# Shaping a nanobody against a Nostoc sigma factor

One glutamine on a target helix is ringed by hydrogen bonds from all three binding loops of the starting nanobody. It belongs to a sigma-70 family RNA polymerase sigma factor from Nostoc.

The target sequence: MTNDWRKQLDVQLKELALKAQQHPHATNEQRIALTRLMNVIWQSGRLIHPYKGQFQLLYEDIYDEAVQNLFLYLCQNNNINKYDPERGEVITWVNMLLSKRFFPEAIPKVIGKGNEINLEDSHLENLPSSQSQPMSLSEKIIECIESDPELIFCKEHIKGHPEANFQAIAKRRYSGISWKDISAEWGIGITSLHSFYQRCLKKFTDKLQEYICI

The starting nanobody: EVQLVESGGGLVQPGGSLRLSCAASGFTLGEYSISWVRQAPGKGLEWVAVIYGYSGLTDYVDSVKGRFTISRDNAKKSLYLQMNSLRAEDTAVYYCARNAPFSPSRPGGYDVRGQGTLVTVSS

Modelled complex:
């Protein structure tokens, strides 16, 4: 049963990739084939999740950046011509690109080095995230931050903005509020909010481990 | 026109069962990933389950694994969520939502969502 749909999907992806290769870049025919190829890949659930269980609350941001850049790559500069059907299936090729190139490249962009994260964060607001095994640790961490036993999380804030403190940001992110919406609420740039939050996570790592160590 | 219409919500006691339906029109159901999402009173949206296009693979949020089953019938253009062993925390408005086709200029998200159907789990 499982092999029938896998073979049929792999054949369909290959046919779409070859059709895209047969047409010159920027033609309507190539664009149609590439759009269908990307949608079949996207809708099929066959893209892997590299490094799952790492990066905690940031994982989904990194993954979405990586997938977006993968699909942009497939559409540009005749990059589809780099697929070789004699070397493997389309899904194997795109998953190799995702794990070896686009996910690693997305990490520094999300952690606060790239401006593009500020503009593309909005698509995450409509997709509820599944929080898996690290969720239990994340739940303990957020409970600790909310209780603030030594009143240190609520006092660590962005200069000039006492309302933009570590506790307030953590509560909003845990509740699923986007960086864009937090930025709009306080009038602080997304890059500043994200960088501050990352510095706080590093600063308070030992203290958080102390509070939740069992 | 692309439409999704949820039905089957209602009042059930804890431990009970309910089956939600989502009627799809204007598109080929088996070519899209369709999710159930829910919104409890005063809270944000929570993803519950997905059935993927083409593959038919499924996934669930941990809190409903073993209790909820997503399925589809492409011939009837319908998607289902069988909910068993219901708990008070399952109380929410449930929506079926179609994952948007990927576009480099507008990645991610849902492009079609129904009106929702209310599920209340109370003794």
């Amino acid at each position: 049963m499982t092999n029938d749909w896998r073979k049929q999907l792999d054949v369909q992806l290959k046919e779409l990739a070859l059709k895209a290769q047969q047409h010159p870049h920027a033609t309507n025919e190539q664009r149609i084939a590439l759009t269908r190829l990307m949608n079949v890949i996207w809708q099929s659930g066959r893209l892997i999740h590299p490094y799952k269980g790492q990066f905690q609350l940031l994982y989904e941001d990194i993954y979405d950046e990586a997938v977006q850049n993968l699909f942009l790559y497939l559409c540009q500069n005749n990059n589809i011509n780099k697929y070789d059907p004699e070397r493997g299936e389309v899904i194997t090729w795109v998953n190799m690109l995702l794990s070896k190139r686009f996910f690693p490249e997305a990490i520094p962009k999300v952690i606060g080095k790239g401006n593009e994260i500020n503009l593309e964060d909005s698509h995450l607001e409509n997709l509820p995230s599944s929080q898996s095994q690290p969720m239990s640790l994340s739940e303990k961490i957020i409970e600790c931050i909310e209780s603030d036993p030594e009143l240190i999380f609520c006092k660590e804030h962005i200069k000039g903005h006492p309302e933009a403190n570590f506790q307030a940001i953590a509560k909003r992110r845990y509740s699923g509020i986007s960086w864009k919406d937090i930025s709009a609420e306080w009038g602080i740039g997304i890059t500043s909010l994200h960088s501050f939050y990352q510095r706080c996570l590093k600063k308070f790592t030992d203290k958080l481990q102390e509070y939740i160590c069992i | 026109e692309v439409q999704l219409v949820e039905s089957g919500g209602g009042l059930v006691q804890p431990g009970g069962s309910l089956r939600l339906s989502c009627a799809a029109s204007g598109f080929t159901l088996g070519e899209y990933s369709i999710s159930w999402v829910r919104q409890a009173p005063g809270k944000g949206l929570e993803w519950v389950a997905v059935i993927y296009g083409y593959s038919g693979l499924t996934d669930y949020v941990d809190s409903v694994k073993g209790r909820f089953t997503i399925s589809r019938d492409n011939a009837k253009k319908s998607l289902y969520l069988q909910m068993n062993s219901l708990r008070a925390e399952d109380t929410a408005v449930y929506y079926c939502a179609r994952n948007a086709p990927f576009s480099p200029s507008r990645p991610g998200g849902y492009d079609v969502r129904g009106q929702g159907t209310l599920v209340t789990v109370s003794s």

That glutamine is Gln43. Beside it, the binder's CDR2 loop covers target Trp5, Val40, Ser44 and Gly45, while CDR3 reaches target Met38, Trp42 and Phe71. All changes are to the binder, and numbering is sequential along each chain. Every structure and outcome here comes from a model's prediction rather than an experiment.

## 1. Tyr32→Leu and Phe102→Leu

If these changes were the only differences from the starting design, would predicted binding remain the same? No, it would fall sharply.

Binder Phe102 starts against target Met38, Trp42 and Phe71, while Tyr32 grazes target Gln43. The mutant has no reliable placement. Leucine may fill that aromatic patch poorly, but either change could be responsible.

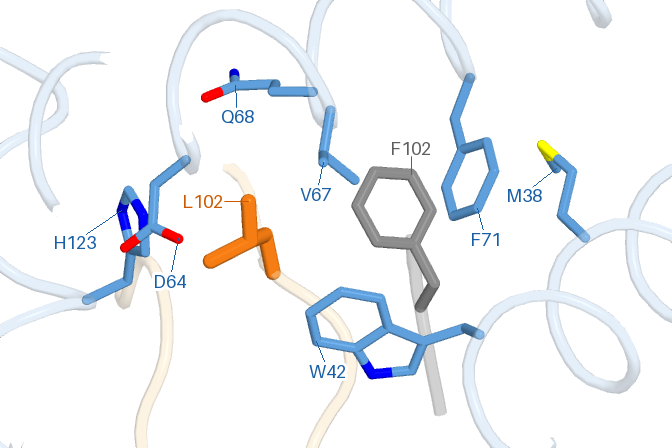
Phe102→Leu on the earlier pose, with the old side chain gray, the new one orange, and target residues, including Met38, Trp42 and Phe71, blue. In every panel, a dashed line is a polar contact in that particular model; the discussion ignores those that don't recur across predictions.

## 2. Ser55→Arg and Pro101→Gln

Compare this mutant with the starting design: which is predicted to bind more tightly? The starting design, by far.

Binder Ser55 touches target Trp5 and hydrogen-bonds to the target's Ser44 backbone; Pro101 skims target Asn39 and Gln43. No dependable complex emerges, perhaps because arginine crowds a small site or losing proline loosens CDR3.

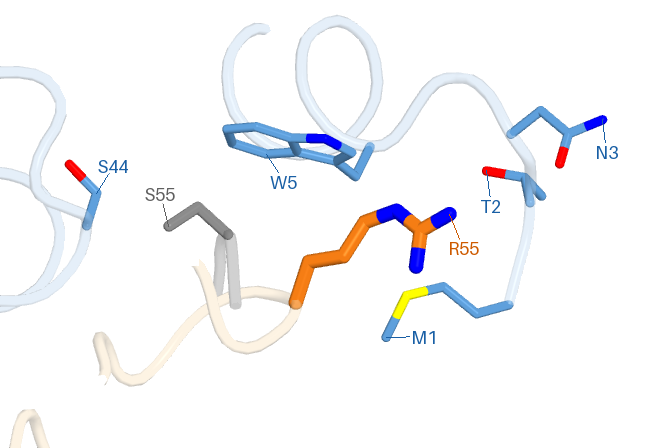
Ser55→Arg near target Trp5 and Ser44.

## 3. Tyr32→Leu and Leu57→Ile

Your budget covers only mutants expected to improve binding: does this one qualify? It doesn't; predicted binding drops steeply.

Binder Leu57 rests on target Trp5, and Tyr32 lightly meets target Gln43. The mutant's position is uncertain, which these modest contacts hardly explain. Tyr32→Leu recurs from mutant 1, though again with a companion.

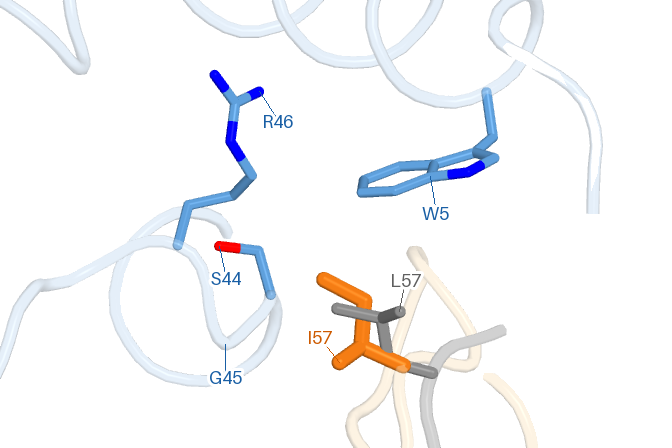
Leu57→Ile beside target Trp5, Ser44 and Gly45.

## 4. Asn99→Arg, Pro104→Leu and Pro107→Arg

With just these changes, would predicted binding stay the same? No, it would rise greatly, making this mutant the current lead.

Binder Arg99 keeps the backbone hydrogen bond to target Gln43, and now lies against target Trp42 and bonds to its backbone. Leu104 turns proline's faint contacts into packing on target Phe71 and Leu72 and a backbone bond to target Gln68. Arg107 only brushes Gln68, where proline packed, and nearby acidic residues. The pose moves, taking binder Tyr54 off target Ser44. Better coverage of hydrophobic surface plausibly drives the gain.

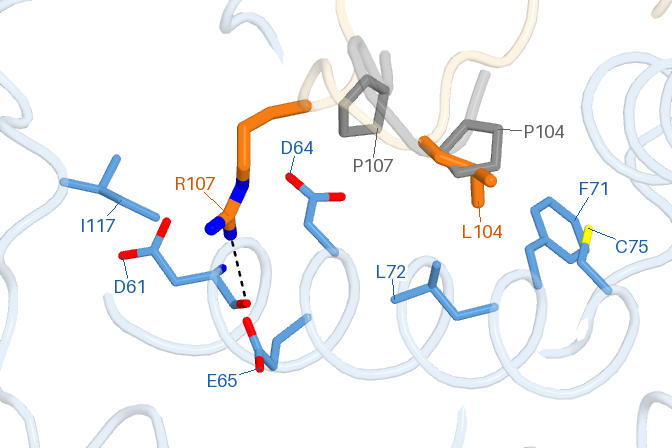
Pro107→Arg and Pro104→Leu with target Asp61, Asp64, Phe71 and Leu72.

## 5. Gly53→Gln, Asp59→Glu and Ala100→Ser

Which binds more tightly in the model, this mutant or the current lead? The lead, by a wide margin.

Binder Gly53 bonds backbone to backbone with target Gln43, Ala100's backbone bonds to target Trp42 and Gln43, and Asp59 grazes target Gln131. The mutant finds no convincing fit. Such close backbone approaches may leave little room for larger side chains.

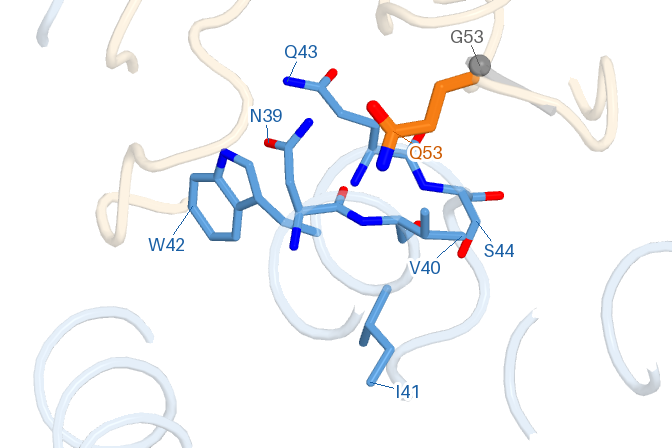
Gly53→Gln on the earlier pose, near target Val40, Gln43 and Ser44.

## 6. Glu31→Asp and Ser33→Ala

Does this pair earn a place in a budget reserved for improvements? It doesn't; predicted binding is about flat.

The shorter Asp31 loses the binder's salt bridge to target Arg36, and Ala33 keeps only its backbone bond to target Gln43. In the shifted pose, binder Tyr32 and Arg99 press against Gln43, possibly compensating.

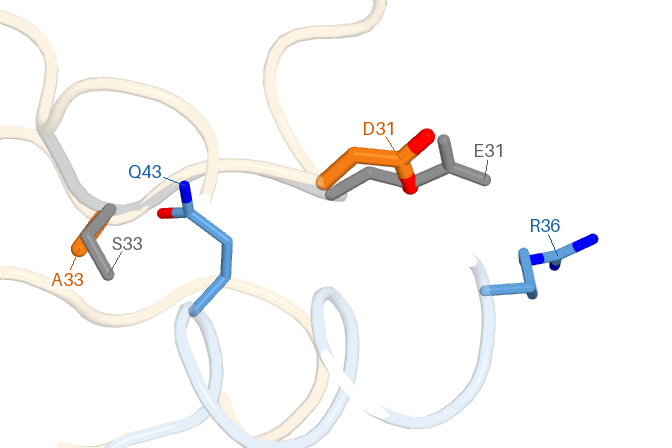
Ser33→Ala and Glu31→Asp with target Arg36 and Gln43.

## 7. Gly56→Asp and Ser103→Leu

If only these positions differed, would computed binding hold steady? No, it would increase, and this mutant becomes the current lead.

Neither original residue has a lasting target contact. Now binder Asp56 leans on target Trp5 and Leu103 just reaches target Gln68, while a shift costs binder Phe102 its backbone bond to target Asn39. Added contact surface may help, but neither change can claim the credit alone.

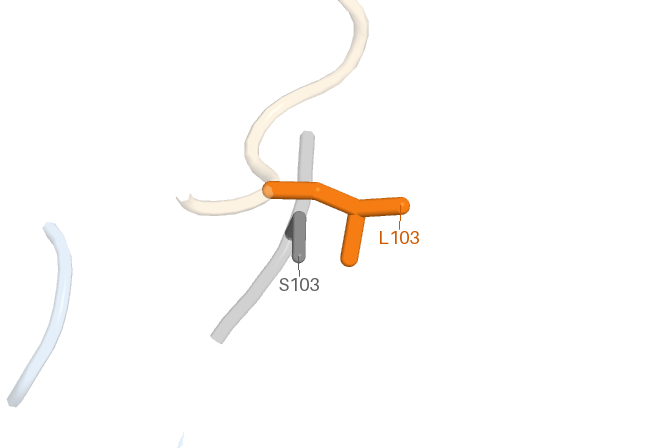
Ser103→Leu, with the old binder laid onto the new pose and no target residue close enough to draw.

## 8. Tyr52→Glu and Tyr54→Asp

Set this mutant beside the current lead: which has the stronger predicted binding? The lead, by a long way.

Binder Tyr52 covers target Ser44 and Gly45, and Tyr54 covers target Val40 and Gln43. The mutant cannot be placed reliably. Carboxylates are costly to bury, so they probably substitute poorly for rings on this uncharged surface.

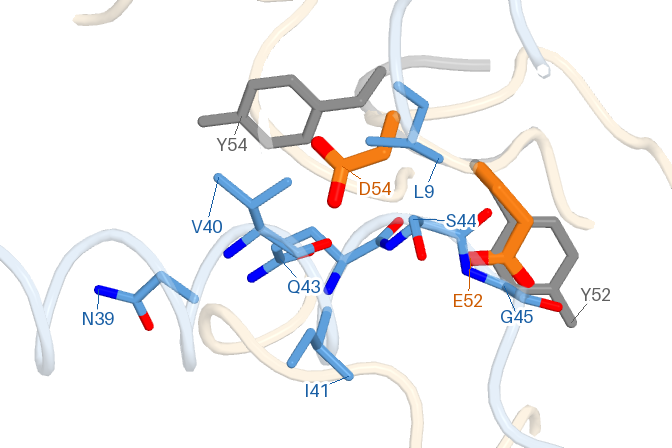
Tyr54→Asp and Tyr52→Glu on the earlier pose, with target Val40, Gln43, Ser44 and Gly45.

## 9. Tyr52→Leu and Phe102→Tyr

If you can afford only gains, is this mutant worth making? No; predicted binding falls heavily.

Binder Leu52 still touches target Ser44 but loses Gly45. Tyr102 keeps target Trp42 and Phe71 while trading Met38 and Asn39 for Val67 and Gln68. As the pose moves, binder Ser55 loses its bond to target Ser44, and Asp56 leaves target Trp5. A loosened CDR2 may explain the drop.

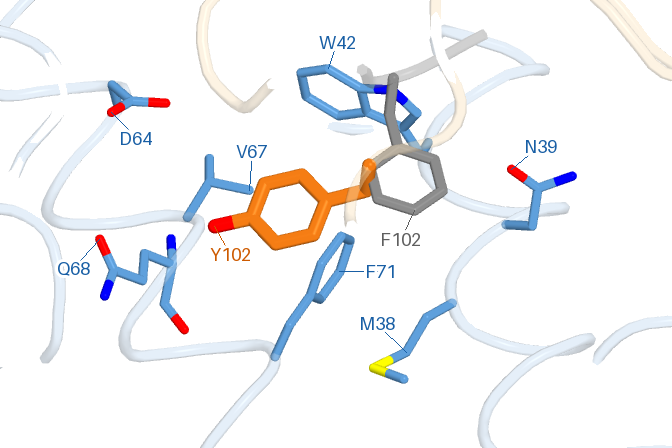
Phe102→Tyr among target Trp42, Val67, Gln68 and Phe71.

## 10. Arg99→Val and Arg107→Gly

Would predicted binding be unchanged with only these replacements? No, it would decrease.

Binder Val99 retains the backbone bond to target Gln43 but loses arginine's hold on target Trp42. Gly107 exchanges the lead's salt bridge with target Asp61 for a backbone bond to target Asp64. In the altered pose, binder Leu103 and Leu104 reach target Gln209 and Leu201, apparently too little to compensate.

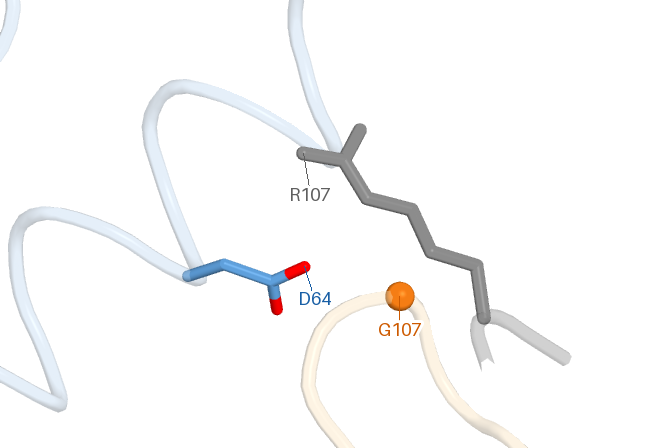
Arg107→Gly near target Asp64, with the old binder laid onto the new pose.

## 11. Tyr52→Val and Gly53→Ser

Between this mutant and the current lead, which is modelled as the tighter binder? The lead, by a large gap.

In the lead, binder Tyr52 lies over target Ser44 and Gly45, and Gly53 pairs with the target's Gln43 backbone. No trustworthy arrangement survives. Both replacements tried for Gly53 accompany this result, suggesting glycine matters, although neither is tested alone.

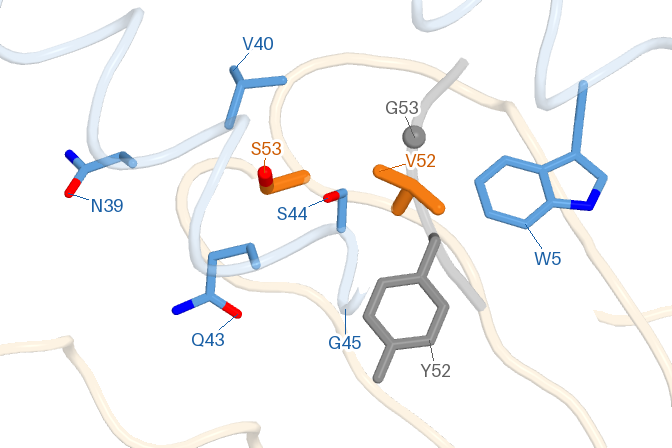
Tyr52→Val and Gly53→Ser beside target Gln43, Ser44 and Gly45.

## 12. Leu57→Ala, Arg99→Glu and Phe102→Trp

Does this trio qualify when only improvements are funded? It doesn't; computed binding is roughly level.

Binder Ala57 keeps target Trp5 but loses Gly45. Glu99 gives up target Trp42 and simply rests on Gln43, while Trp102 keeps target Trp42 and Phe71 without Met38 or Asn39. The shifted pose also costs binder Ser55, Asp56 and Ala100 contacts. These losses do not explain the level outcome.

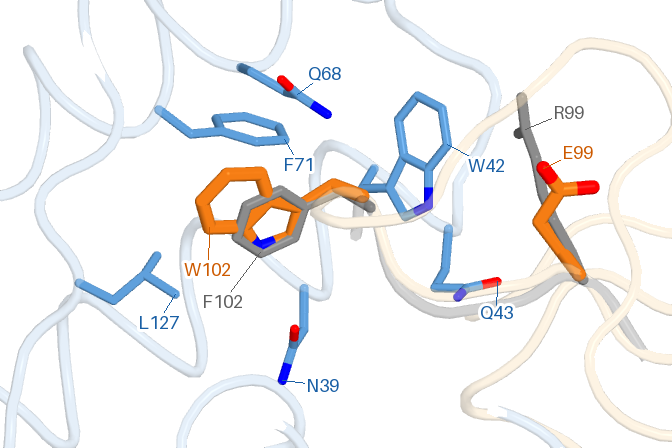
Phe102→Trp and Arg99→Glu on the new pose, with target Trp42, Gln43 and Phe71.

## 13. Phe102→Tyr and Leu103→Val

Were these the only differences, would predicted binding remain the same? Yes, approximately.

Binder Tyr102 stays on target Trp42 and Phe71, leaving Met38 and bonding through its backbone to Asn39. Val103 loses a faint touch on target Gln68, and a shift brings binder Leu104 onto target Phe71. Tyrosine seems tolerable here, which casts suspicion on Tyr52→Leu in mutant 9.

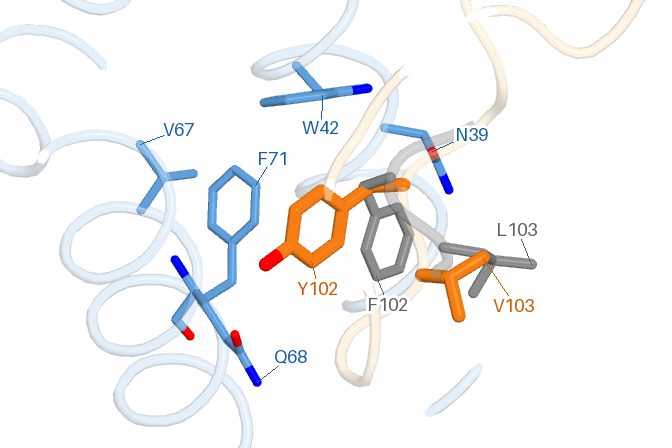
Phe102→Tyr and Leu103→Val on the new pose, near target Asn39, Trp42 and Phe71.

## 14. Arg99→Asp, Phe102→Trp and Arg107→Pro

Which is expected to hold the target more tightly, this mutant or the current lead? The lead, by far.

Binder Asp99 loses target Trp42 and scarcely meets Gln43, whose bond to binder Ala100 also goes. Pro107 touches target Asp64 but cannot form the salt bridge with Asp61. The repositioned binder brings Trp102 onto target Leu137, and Leu103 onto target Leu137, Ile141 and Leu208, yet the losses seem to outweigh this packing.

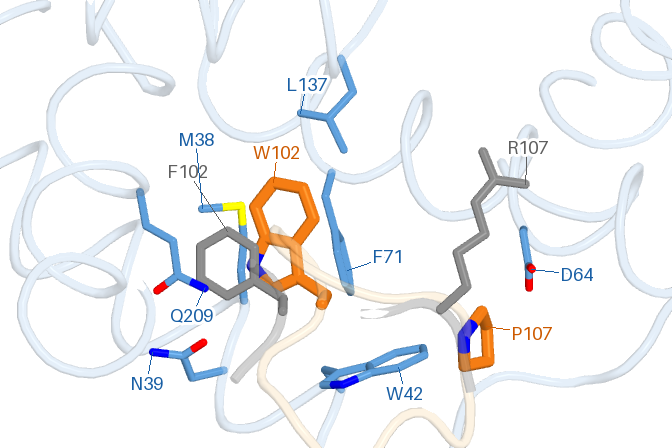
Phe102→Trp and Arg107→Pro on the new pose, with target Trp42, Asp64, Phe71 and Leu137.

## 15. Tyr32→His and Arg107→Lys

Would a budget limited to gains cover this mutant? It wouldn't; predicted binding hardly moves.

Binder His32 touches target Gln43 more lightly than tyrosine does. Lys107 preserves the salt bridge to target Asp61 despite a shifted pose, suggesting that either positive side chain serves.

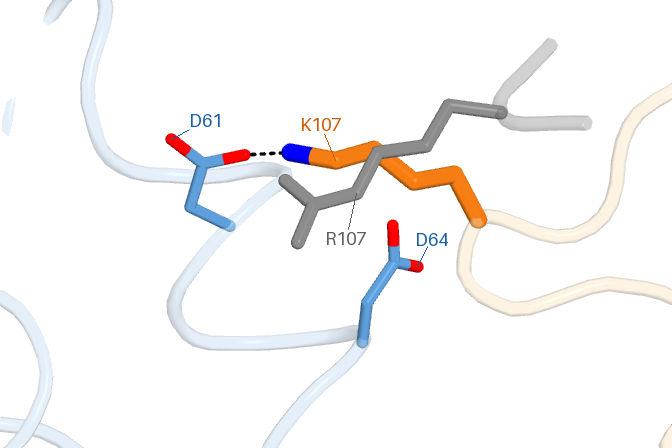
Arg107→Lys on the new pose, beside target Asp61 and Asp64.

## 16. Tyr54→Val and Arg107→Asn

With these changes alone, would modelled binding stay put? No, it would drop sharply.

Binder Val54 meets target Leu9 instead of Val40 and Gln43. Neutral Asn107 loses the bridge to target Asp61, merely skimming Glu60 and Asp64, and binder Asp56 slides off target Trp5. Losing the ring, the charge or both could be the cause.

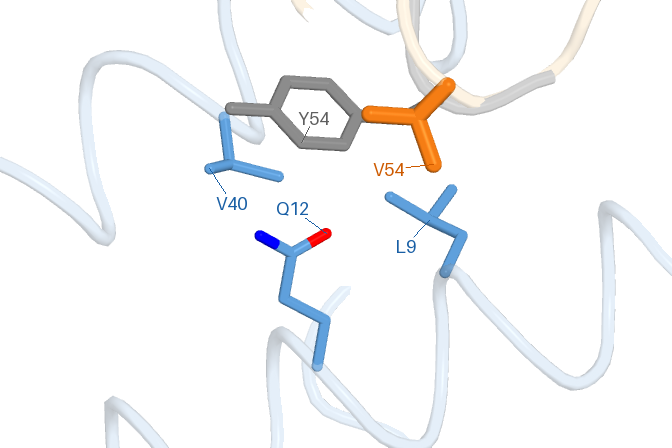
Tyr54→Val on the new pose, near target Leu9, Gln12 and Val40.

## 17. Ser33→Gly and Phe102→Trp

Compare this mutant with the current lead: which is predicted to bind more tightly? The mutant is, so both changes are kept.

Binder Trp102 retains target Met38, Trp42 and Phe71, leaves Asn39, and adds Leu137 and Gln209. Gly33 keeps only its backbone bond to target Gln43, which loses its bond to binder Ala100 but gains packing from Tyr52. Binder Leu103 settles on target Leu137 and Leu208.

The larger ring plausibly links neighbouring hydrophobic patches. It accompanies no gain in mutants 12 and 14, so any benefit may depend on keeping Arg99 or adding Gly33.

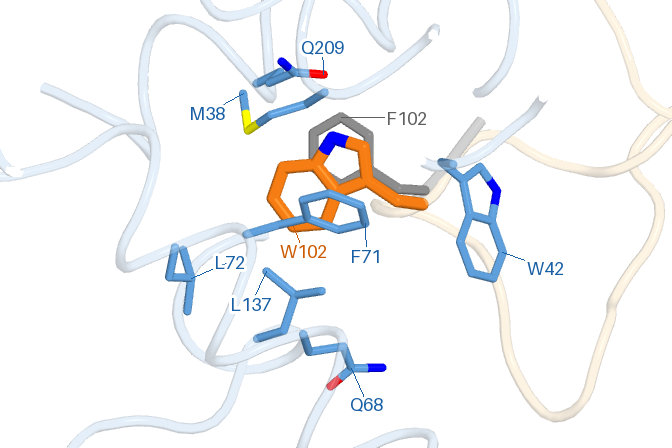
Phe102→Trp on the new pose, among target Met38, Trp42, Phe71, Leu137 and Gln209.

## What this target wants

Mutant 17 is the best design overall, with far stronger predicted binding than the start and a confidently modelled interface. It carries Ser33→Gly, Gly56→Asp, Asn99→Arg, Phe102→Trp, Ser103→Leu, Pro104→Leu and Pro107→Arg.

Its sequence: EVQLVESGGGLVQPGGSLRLSCAASGFTLGEYGISWVRQAPGKGLEWVAVIYGYSDLTDYVDSVKGRFTISRDNAKKSLYLQMNSLRAEDTAVYYCARRAPWLLSRRGGYDVRGQGTLVTVSS

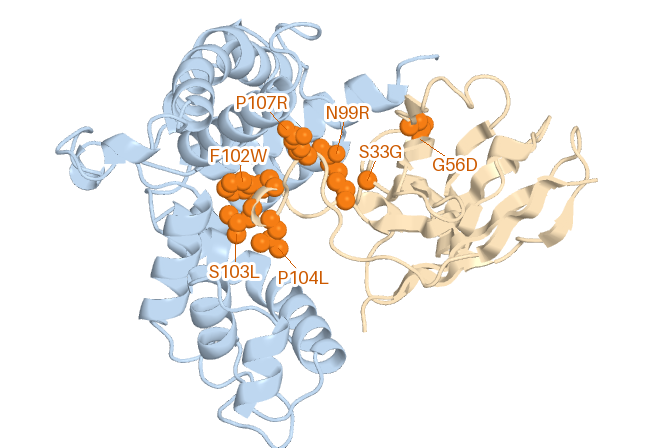
The final complex, with the target pale blue, the binder pale orange, and side chains that differ from the start as orange spheres.

The predictions favor a binder that surrounds target Gln43 with backbone hydrogen bonds from positions 33, 53 and 99, with a small residue at 33 and glycine at 53. Binder tyrosines at 52 and 54 cover the adjoining surface, while Ser55, Asp56 and Leu57 gather around target Trp5.

In CDR3, they favor arginine at 99 against target Trp42, a large aromatic at 102 against target Trp42 and Phe71, and leucines at 103 and 104 toward target Leu137, Ile141, Leu201 and Leu208. A positive side chain at binder position 107 suits target Asp61.

Because the changes come in groups, each preference is an inference. Within that limit, the predictions argue against replacing the CDR2 tyrosines with acidic or aliphatic residues, enlarging binder Gly53, or giving up both CDR3 arginines, even for extra hydrophobic contact.